Stepwise modification of an antibody Fv against a Pseudomonas acyl carrier protein

The target is a putative acyl carrier protein from Pseudomonas: MDKKTTIKHWLVAYIADLVGIDQAEVAQDVPFSTFGLDSAAVIGMTGDLSDWLSTEIDPTVVYEHPTIEALATHAWEASETAAA

The starting Fv, numbered sequentially along its heavy (H:) and light (L:) chains, is: VH: DVQLQESGPSLVKPSQTLSLTCSVTGDSVTSNYWSWIRKFPGNRLEYMGYVKERGGTVYNPSLKSRISITRDTSKNQYYLDLNSVTTEDTATYYCANFPPEYWGQGTLVTVSA VL: DIVLTQSPATLSVTPGNSVSLSCRASQSILNLLHWYQQKSHESPRLLIKYASELESGIPSRFSGSGSGTDFTLSINSVETEDFGMYFCQQEGGNLLTFGGGTKLEIK

A model of the two together, with the target as the first chain:
Amino acid sequence: MDKKTTIKHWLVAYIADLVGIDQAEVAQDVPFSTFGLDSAAVIGMTGDLSDWLSTEIDPTVVYEHPTIEALATHAWEASETAAA
Amino acid sequence: DVQLQESGPSLVKPSQTLSLTCSVTGDSVTSNYWSWIRKFPGNRLEYMGYVKERGGTVYNPSLKSRISITRDTSKNQYYLDLNSVTTEDTATYYCANFPPEYWGQGTLVTVSA
Amino acid sequence: DIVLTQSPATLSVTPGNSVSLSCRASQSILNLLHWYQQKSHESPRLLIKYASELESGIPSRFSGSGSGTDFTLSINSVETEDFGMYFCQQEGGNLLTFGGGTKLEIK
């Protein structure tokens, strides 16, 4: 287990609950639009992620990091530099 | 295999600083997050805090004014300092990775005059 | 602060029977819940990670279920080596917390 893996689990569980599908159906290497999420939903998810990590994550990073894998890596990097 | 081993005093006087060492083998103290956790008499576990890969720390708010977690990358060790101890700090202290998967054996520290 | 409430506090069981242990969170923690076993004079042992993932080397009679606020550890056909304390632990908040534990003892 490590922090990046925990962030991936958070994102999988969040999207599965939001969309109403099983967590096993949430692929981590596909764009968020694959799940039918619009830009507002993804930006809202980034805001909730920021709150959970106590880390400011620019919501526009989802355009550069449009998958769970990419966003989790970015969020982990951001959380490494944040004060507790 | 990751292995952790606590070391330090088993008896500390009230008002002193409790200082413990965790020696890590099988992983680097800079390649993971590393935790201190304690178990009180009566089987209550408390997460004390952890150090991140790049050296930032997160502390339990109830301990924040008294706790320090540091590391020495050349010795592959990390440390707990708990200041101003009282008898209520008597516990078994564990080091672990984060989230806790590998635990040390634990060391009982008694705070007594 | 996220509070984890474990019930029952003590569970007495005859070996061979099955049991379920409850952990309830004061707010949603999604699936970020881990289960530990601790026997007398031993360190905690990770059993289940992320609510339902069995840790490598843990017998398949252990299983975990639940998400959100309500989580269950199940032990199918309890063996004598299973007696001891069981703790849940959450990562759903920035402050990590443990439940108060359930003692599993022989009936």

All structures, and the effects attributed to each change, are computed predictions rather than measurements.

Design 1 introduces L:p.His34Phe and L:p.Tyr50Arg, which are likely to be very detrimental relative to the starting template. L:His34 only grazes target Met1, but L:Tyr50, in CDR-L2, lies against target Met1, Thr5, Thr6 and His9 and hydrogen-bonds to Thr6 (unprefixed residues are always the target's). The variant cannot be placed reliably, plausibly because flexible, charged arginine is a poor substitute for that ring.

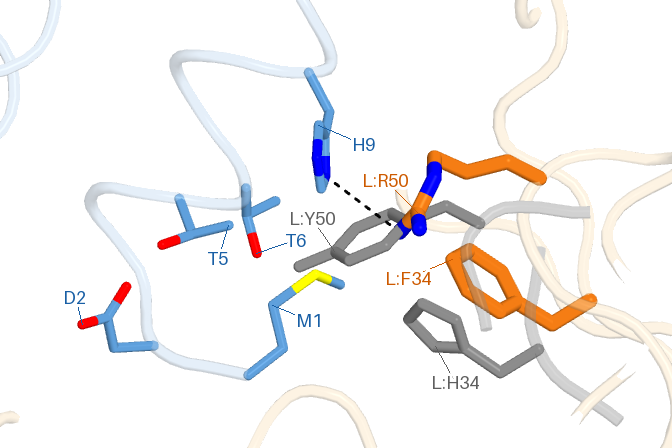
L:p.Tyr50Arg and L:p.His34Phe near Met1, Thr6 and His9, with old side chains gray, new ones orange and target residues blue. Each close-up shows one of several predicted models, with close polar atoms joined by dashes; the description keeps to bonds found in a majority of the models.

Design 2, with H:p.Tyr33Trp and L:p.Gly93Trp, is predicted to perform worse than the template. In CDR-H1, tryptophan keeps the tyrosine's contacts with Lys3 and Glu80 but loses its hydrogen bond to Trp76. L:Trp93 reaches Lys3, Ile7, Trp52 and Leu53, where glycine hardly made contact. Covering more surface does not guarantee a gain.

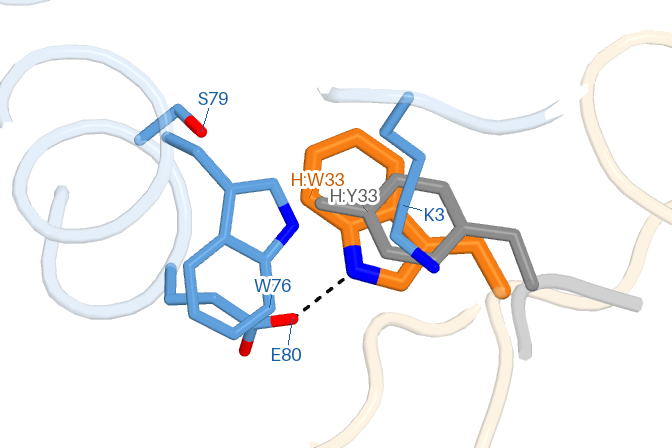
H:p.Tyr33Trp beside Lys3, Trp76 and Glu80.

Following H:p.Asn97Leu and L:p.Gly92Leu, design 3 shows severely impaired predicted binding. H:97 remains peripheral. L:Leu92 keeps the glycine's backbone hydrogen bond to Trp52 and adds side-chain contact, but neighboring L:Glu91 loses its own backbone bond to that residue. Bulk here may distort CDR-L3.

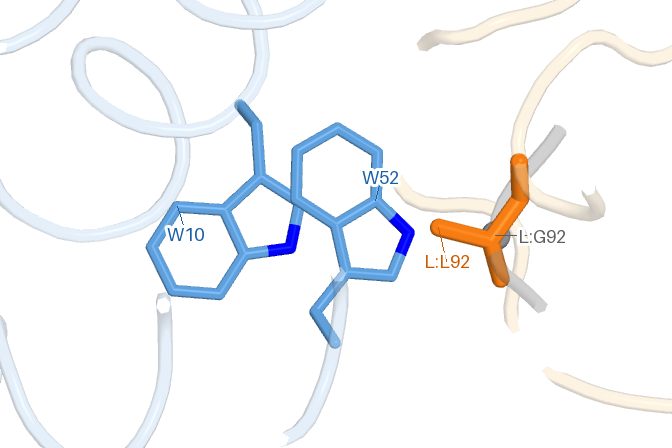
L:p.Gly92Leu near Trp10 and Trp52.

For design 4, L:p.Tyr50Met with L:p.Gly93Val, the prediction is a large loss in affinity. No dependable binding mode emerges. Methionine offers neither the flat ring nor the hydroxyl of L:Tyr50, and branched valine may restrict the loop beside Trp52.

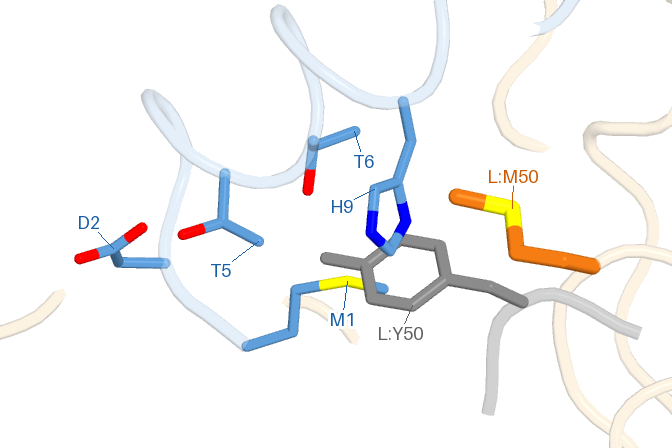
L:p.Tyr50Met near Met1, Thr5, Thr6 and His9.

Design 5, combining H:p.Tyr33Glu and H:p.Glu53Gln, is a predicted improvement on the template. H:Gln53 stays against Trp76 and adds a backbone hydrogen bond to Glu80, while H:Glu101 and L:His34 settle against Met1. H:Glu33 gives up the tyrosine's contacts and puts a like charge near Glu80, so the gain is not fully explained, although neutralizing H:53 may suit this acidic patch. This design becomes the template.

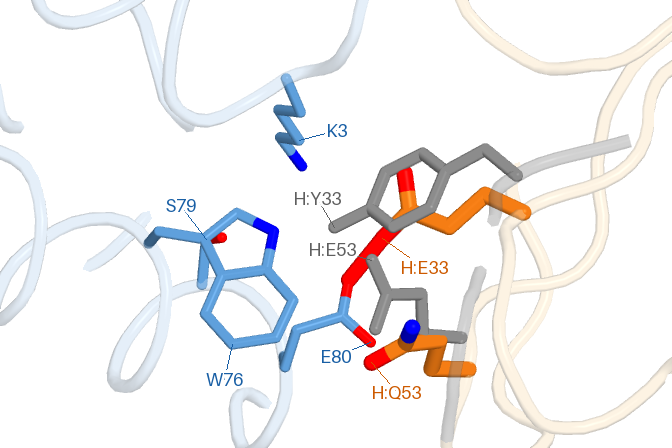
H:p.Tyr33Glu and H:p.Glu53Gln near Lys3, Trp76 and Glu80.

With H:p.Lys52His and L:p.Tyr50Lys, design 6 has a much looser predicted hold than the new template. Its position on the target is uncertain. The changes remove both the lysine that hydrogen-bonds to the Ser79 backbone and the tyrosine that engages the backbone and side chain of Thr6; either could be responsible.

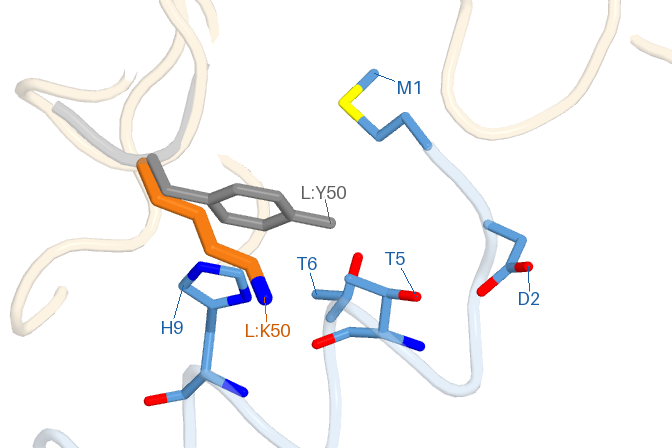
L:p.Tyr50Lys near Met1, Thr6 and His9, with the variant superimposed on the earlier design's pose.

In design 7, H:p.Arg54Lys and L:p.Leu32Ala are likely to harm binding greatly. The template's H:Arg54 rests against Glu80 and Thr81, and L:Leu32, in CDR-L1, against Thr6, Trp10 and Trp52. The variant finds no convincing placement. Lysine preserves the charge, whereas alanine is probably too short to cover the two tryptophans.

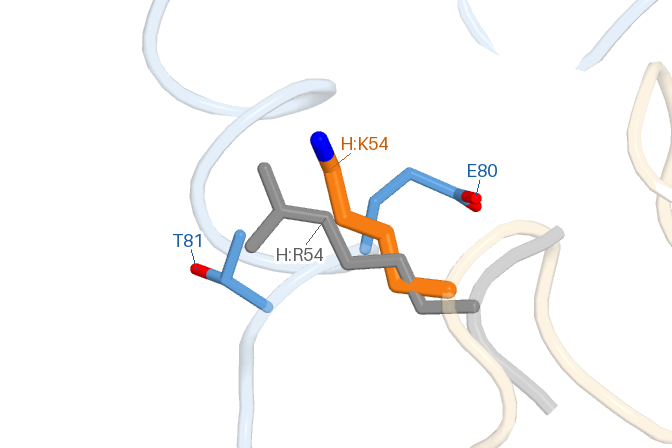
H:p.Arg54Lys beside Glu80 and Thr81.

Design 8, carrying H:p.Phe98Tyr and L:p.Glu91Trp, performs far worse than the template in prediction. H:98 loses its faint contact with Lys3. L:Trp91 touches Lys3, Thr6 and Trp52 but lacks the glutamate's hydrogen bond to Thr6. Although H:Glu33 gains a salt bridge with Lys3, H:Glu101 and L:Leu46 lose their packing against Met1, suggesting that the added bulk shifts the interface.

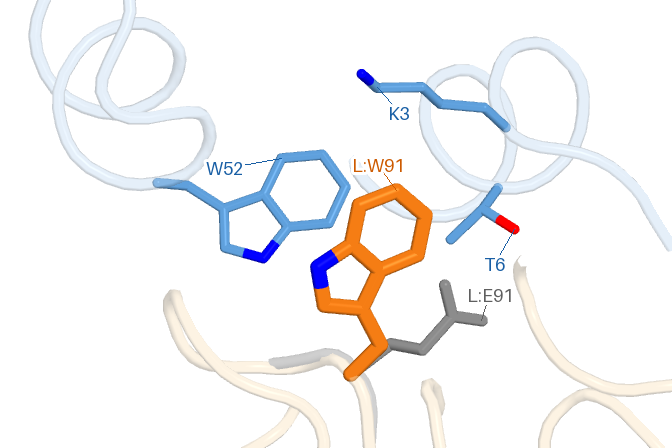
L:p.Glu91Trp among Lys3, Thr6 and Trp52.

After L:p.Tyr50Phe and L:p.Glu91Ser, design 9 shows weaker modelled binding. Phenylalanine covers the same residues as tyrosine but cannot hydrogen-bond to Thr6. Short L:Ser91 keeps only the backbone bond to Trp52, and L:Leu32 also leaves Thr6. The loss is milder than with the nonaromatic replacements of L:Tyr50, suggesting that the ring supplies much of its value.

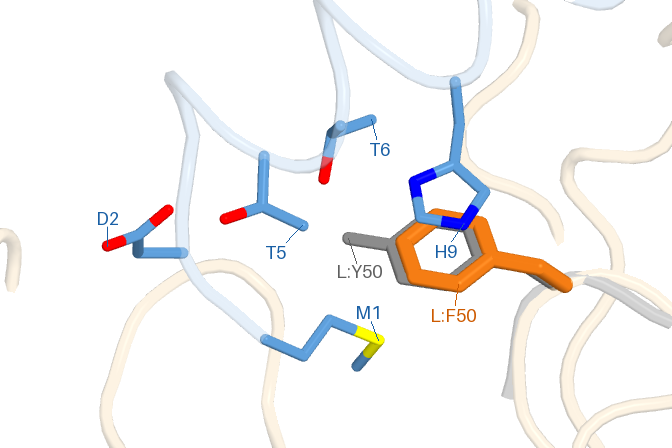
L:p.Tyr50Phe near Met1, Thr5, Thr6 and His9.

The forecast for design 10, L:p.Asn31Pro with L:p.Lys49Glu, is a loss in affinity. Proline trades the asparagine's hydrogen bond to Gln23 for contact with Ala13, while framework position L:49 still touches Met1. L:Glu91 and L:Gly92 lose their backbone bonds to Trp52, perhaps because the binder sits differently.

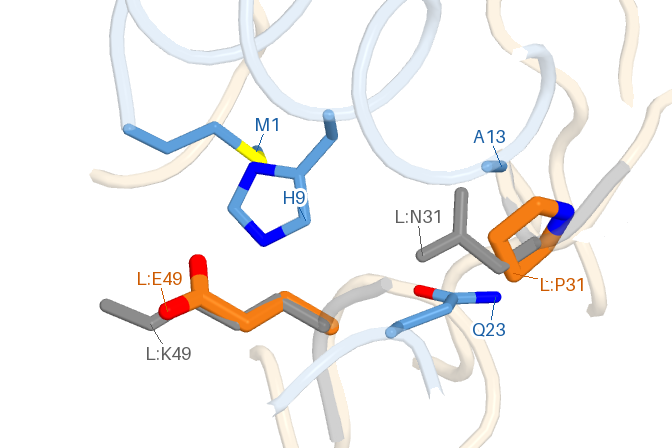
L:p.Asn31Pro and L:p.Lys49Glu near Met1, Ala13 and Gln23.

Design 11, with H:p.Thr57Ser and L:p.Gly93Lys, is a predicted regression from the template. Before and after, these positions only brush Ala84 and Trp52, respectively, and H:Arg54 gains contact with Trp76. The contacts do not explain the decline, though L:93 may need the backbone freedom of glycine.

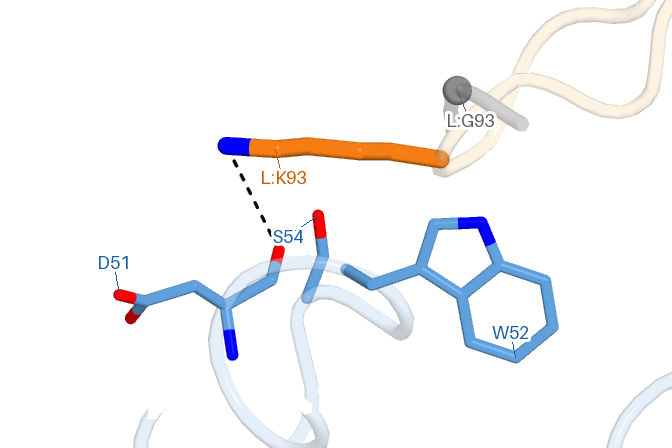
L:p.Gly93Lys near Asp51, Trp52 and Ser54, with the old binder superimposed on the new pose.

Given H:p.Gln53Leu and L:p.Leu32Phe, design 12 is expected to grip the target far less firmly. Its orientation is unresolved. One change removes the polar side chain next to Trp76 and Glu80; the other puts a rigid ring against Trp10 and Trp52, where it may fit less well than leucine.

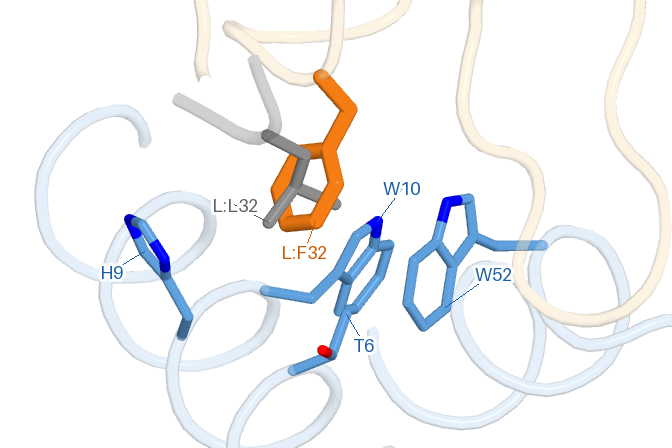
L:p.Leu32Phe near Thr6, Trp10 and Trp52.

Design 13 makes the changes H:p.Glu101Tyr and L:p.Tyr50Ser, probably at great cost to binding. No trustworthy arrangement is found. H:Glu101 hydrogen-bonds to the Met1 backbone in the template, so both changes disturb contacts at the target's N-terminus. Serine has a hydroxyl but lacks the reach and surface of tyrosine.

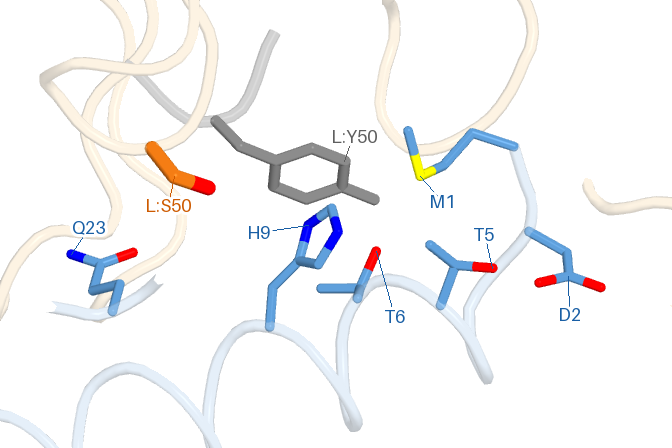
L:p.Tyr50Ser near Met1, Thr6 and His9.

Design 14, pairing H:p.Lys52Leu with L:p.Leu32Phe, is computed to fare far worse than the template. H:Leu52 touches Glu80 but cannot make the lysine's hydrogen bond to Ser79. L:Phe32 keeps both tryptophans and exchanges Thr6 for His9, while L:Leu30 loses Trp10 and Ala13. The ring may push its neighbor away, and new contacts with Lys3 do not compensate.

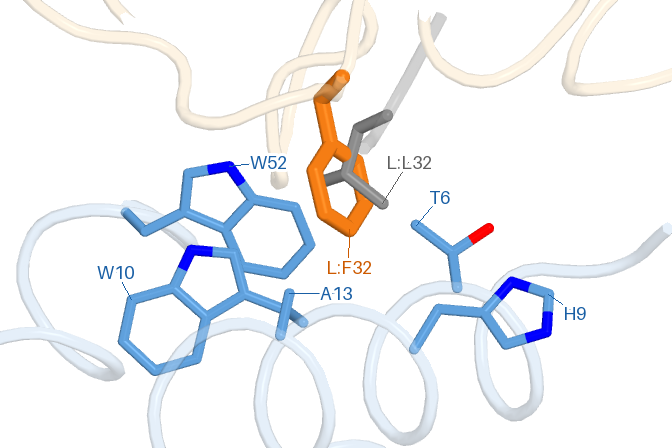
L:p.Leu32Phe near His9, Trp10, Ala13 and Trp52.

Following L:p.Asn31Asp and L:p.Leu32Met, design 15 shows improved predicted binding. Aspartate keeps the hydrogen bond to Gln23 and adds one to His9. Methionine reaches the same residues as phenylalanine did, but here L:Leu30 extends to Tyr14, suggesting that a flexible chain fits without crowding. H:Tyr50 and H:Phe98 engage Lys3, while some contact with Met1 and Thr5 is lost. Both changes enter the template.

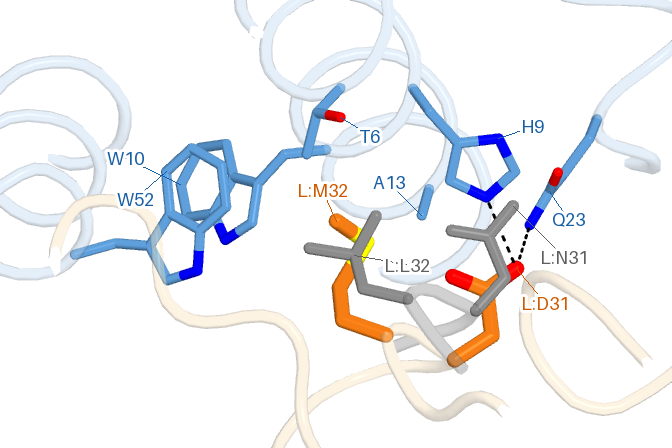
L:p.Leu32Met and L:p.Asn31Asp near His9, Trp10, Gln23 and Trp52.

For design 16, H:p.Pro99Gly with L:p.Glu91Gln, the expectation is a gain in affinity. In CDR-H3, the proline's contact with Met1 and Asp2 gives way to a backbone-to-backbone hydrogen bond with Met1, plausibly because glycine is flexible and has the amide hydrogen that proline lacks. L:Gln91 preserves the contacts with Thr6 and Trp52 without a charge, and H:Glu33 now hydrogen-bonds to the Lys3 backbone. This design becomes the template.

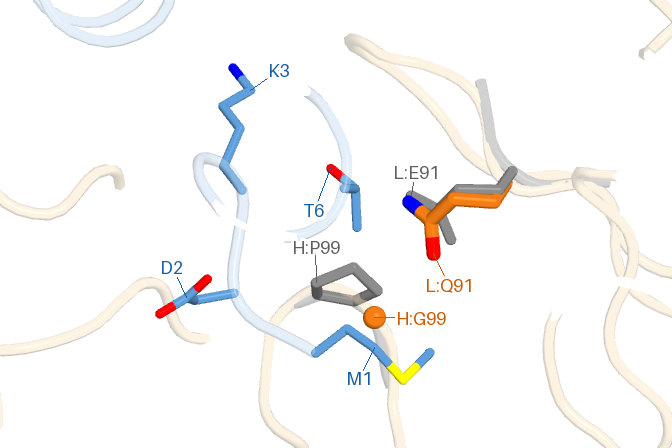
L:p.Glu91Gln and H:p.Pro99Gly near Met1, Asp2, Lys3 and Thr6.

Design 17, with H:p.Glu33Tyr and L:p.Gly92Phe, is predicted to be a major step back from the template. The restored tyrosine hydrogen-bonds to Trp76 and Glu80 but loses the Lys3 backbone, and L:Phe92 engages Trp52 more closely than glycine does. However, hydrogen bonds from H:Tyr50 to Lys3, H:Lys52 to Ala82 and H:Gly99 to Met1 disappear. As in design 3, enlarging L:92 may disturb the wider fit.

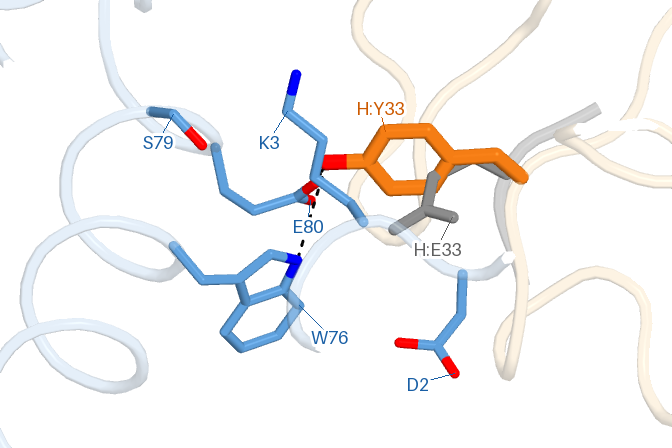
H:p.Glu33Tyr near Lys3, Trp76 and Glu80.

Design 16 is the best overall, with a confidently modelled interface and far better predicted binding than the start. It carries H:p.Tyr33Glu, H:p.Glu53Gln, H:p.Pro99Gly, L:p.Asn31Asp, L:p.Leu32Met and L:p.Glu91Gln: VH: DVQLQESGPSLVKPSQTLSLTCSVTGDSVTSNEWSWIRKFPGNRLEYMGYVKQRGGTVYNPSLKSRISITRDTSKNQYYLDLNSVTTEDTATYYCANFGPEYWGQGTLVTVSA VL: DIVLTQSPATLSVTPGNSVSLSCRASQSILDMLHWYQQKSHESPRLLIKYASELESGIPSRFSGSGSGTDFTLSINSVETEDFGMYFCQQQGGNLLTFGGGTKLEIK

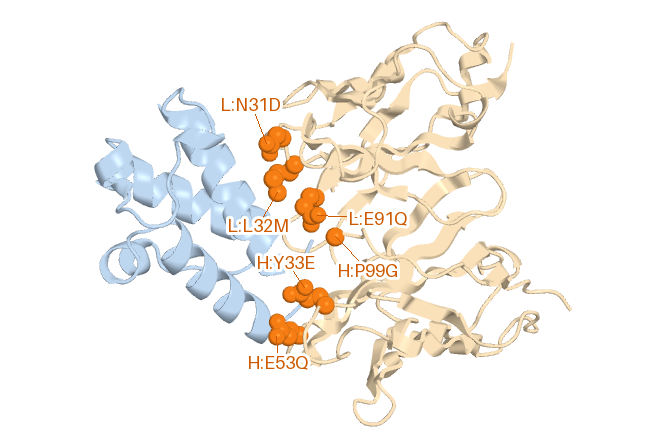
The final complex, with the target pale blue, the binder pale orange and side chains that differ from the start as orange spheres.

Because the changes come in pairs, preferences at single positions remain inferences. Around His9, Trp10 and Trp52, the predictions favor tyrosine at L:50, leucine at L:30, a flexible hydrophobic chain at L:32 and a hydrogen-bond acceptor, aspartate, at L:31. At the target's N-terminal end, they favor glycine at H:99 and glutamate at H:101 and H:33 to bind the Met1 and Lys3 backbone, with a mid-sized polar glutamine at L:91 beside Thr6. From Trp76 to Ala82, they favor lysine, glutamine and arginine at H:52, H:53 and H:54.

The predictions argue against replacing L:Tyr50, placing alanine or phenylalanine at L:32, giving up H:Lys52, or adding bulk at L:91 to L:93. This target appears to reward close, flexible fit and access to its backbone more than larger side chains.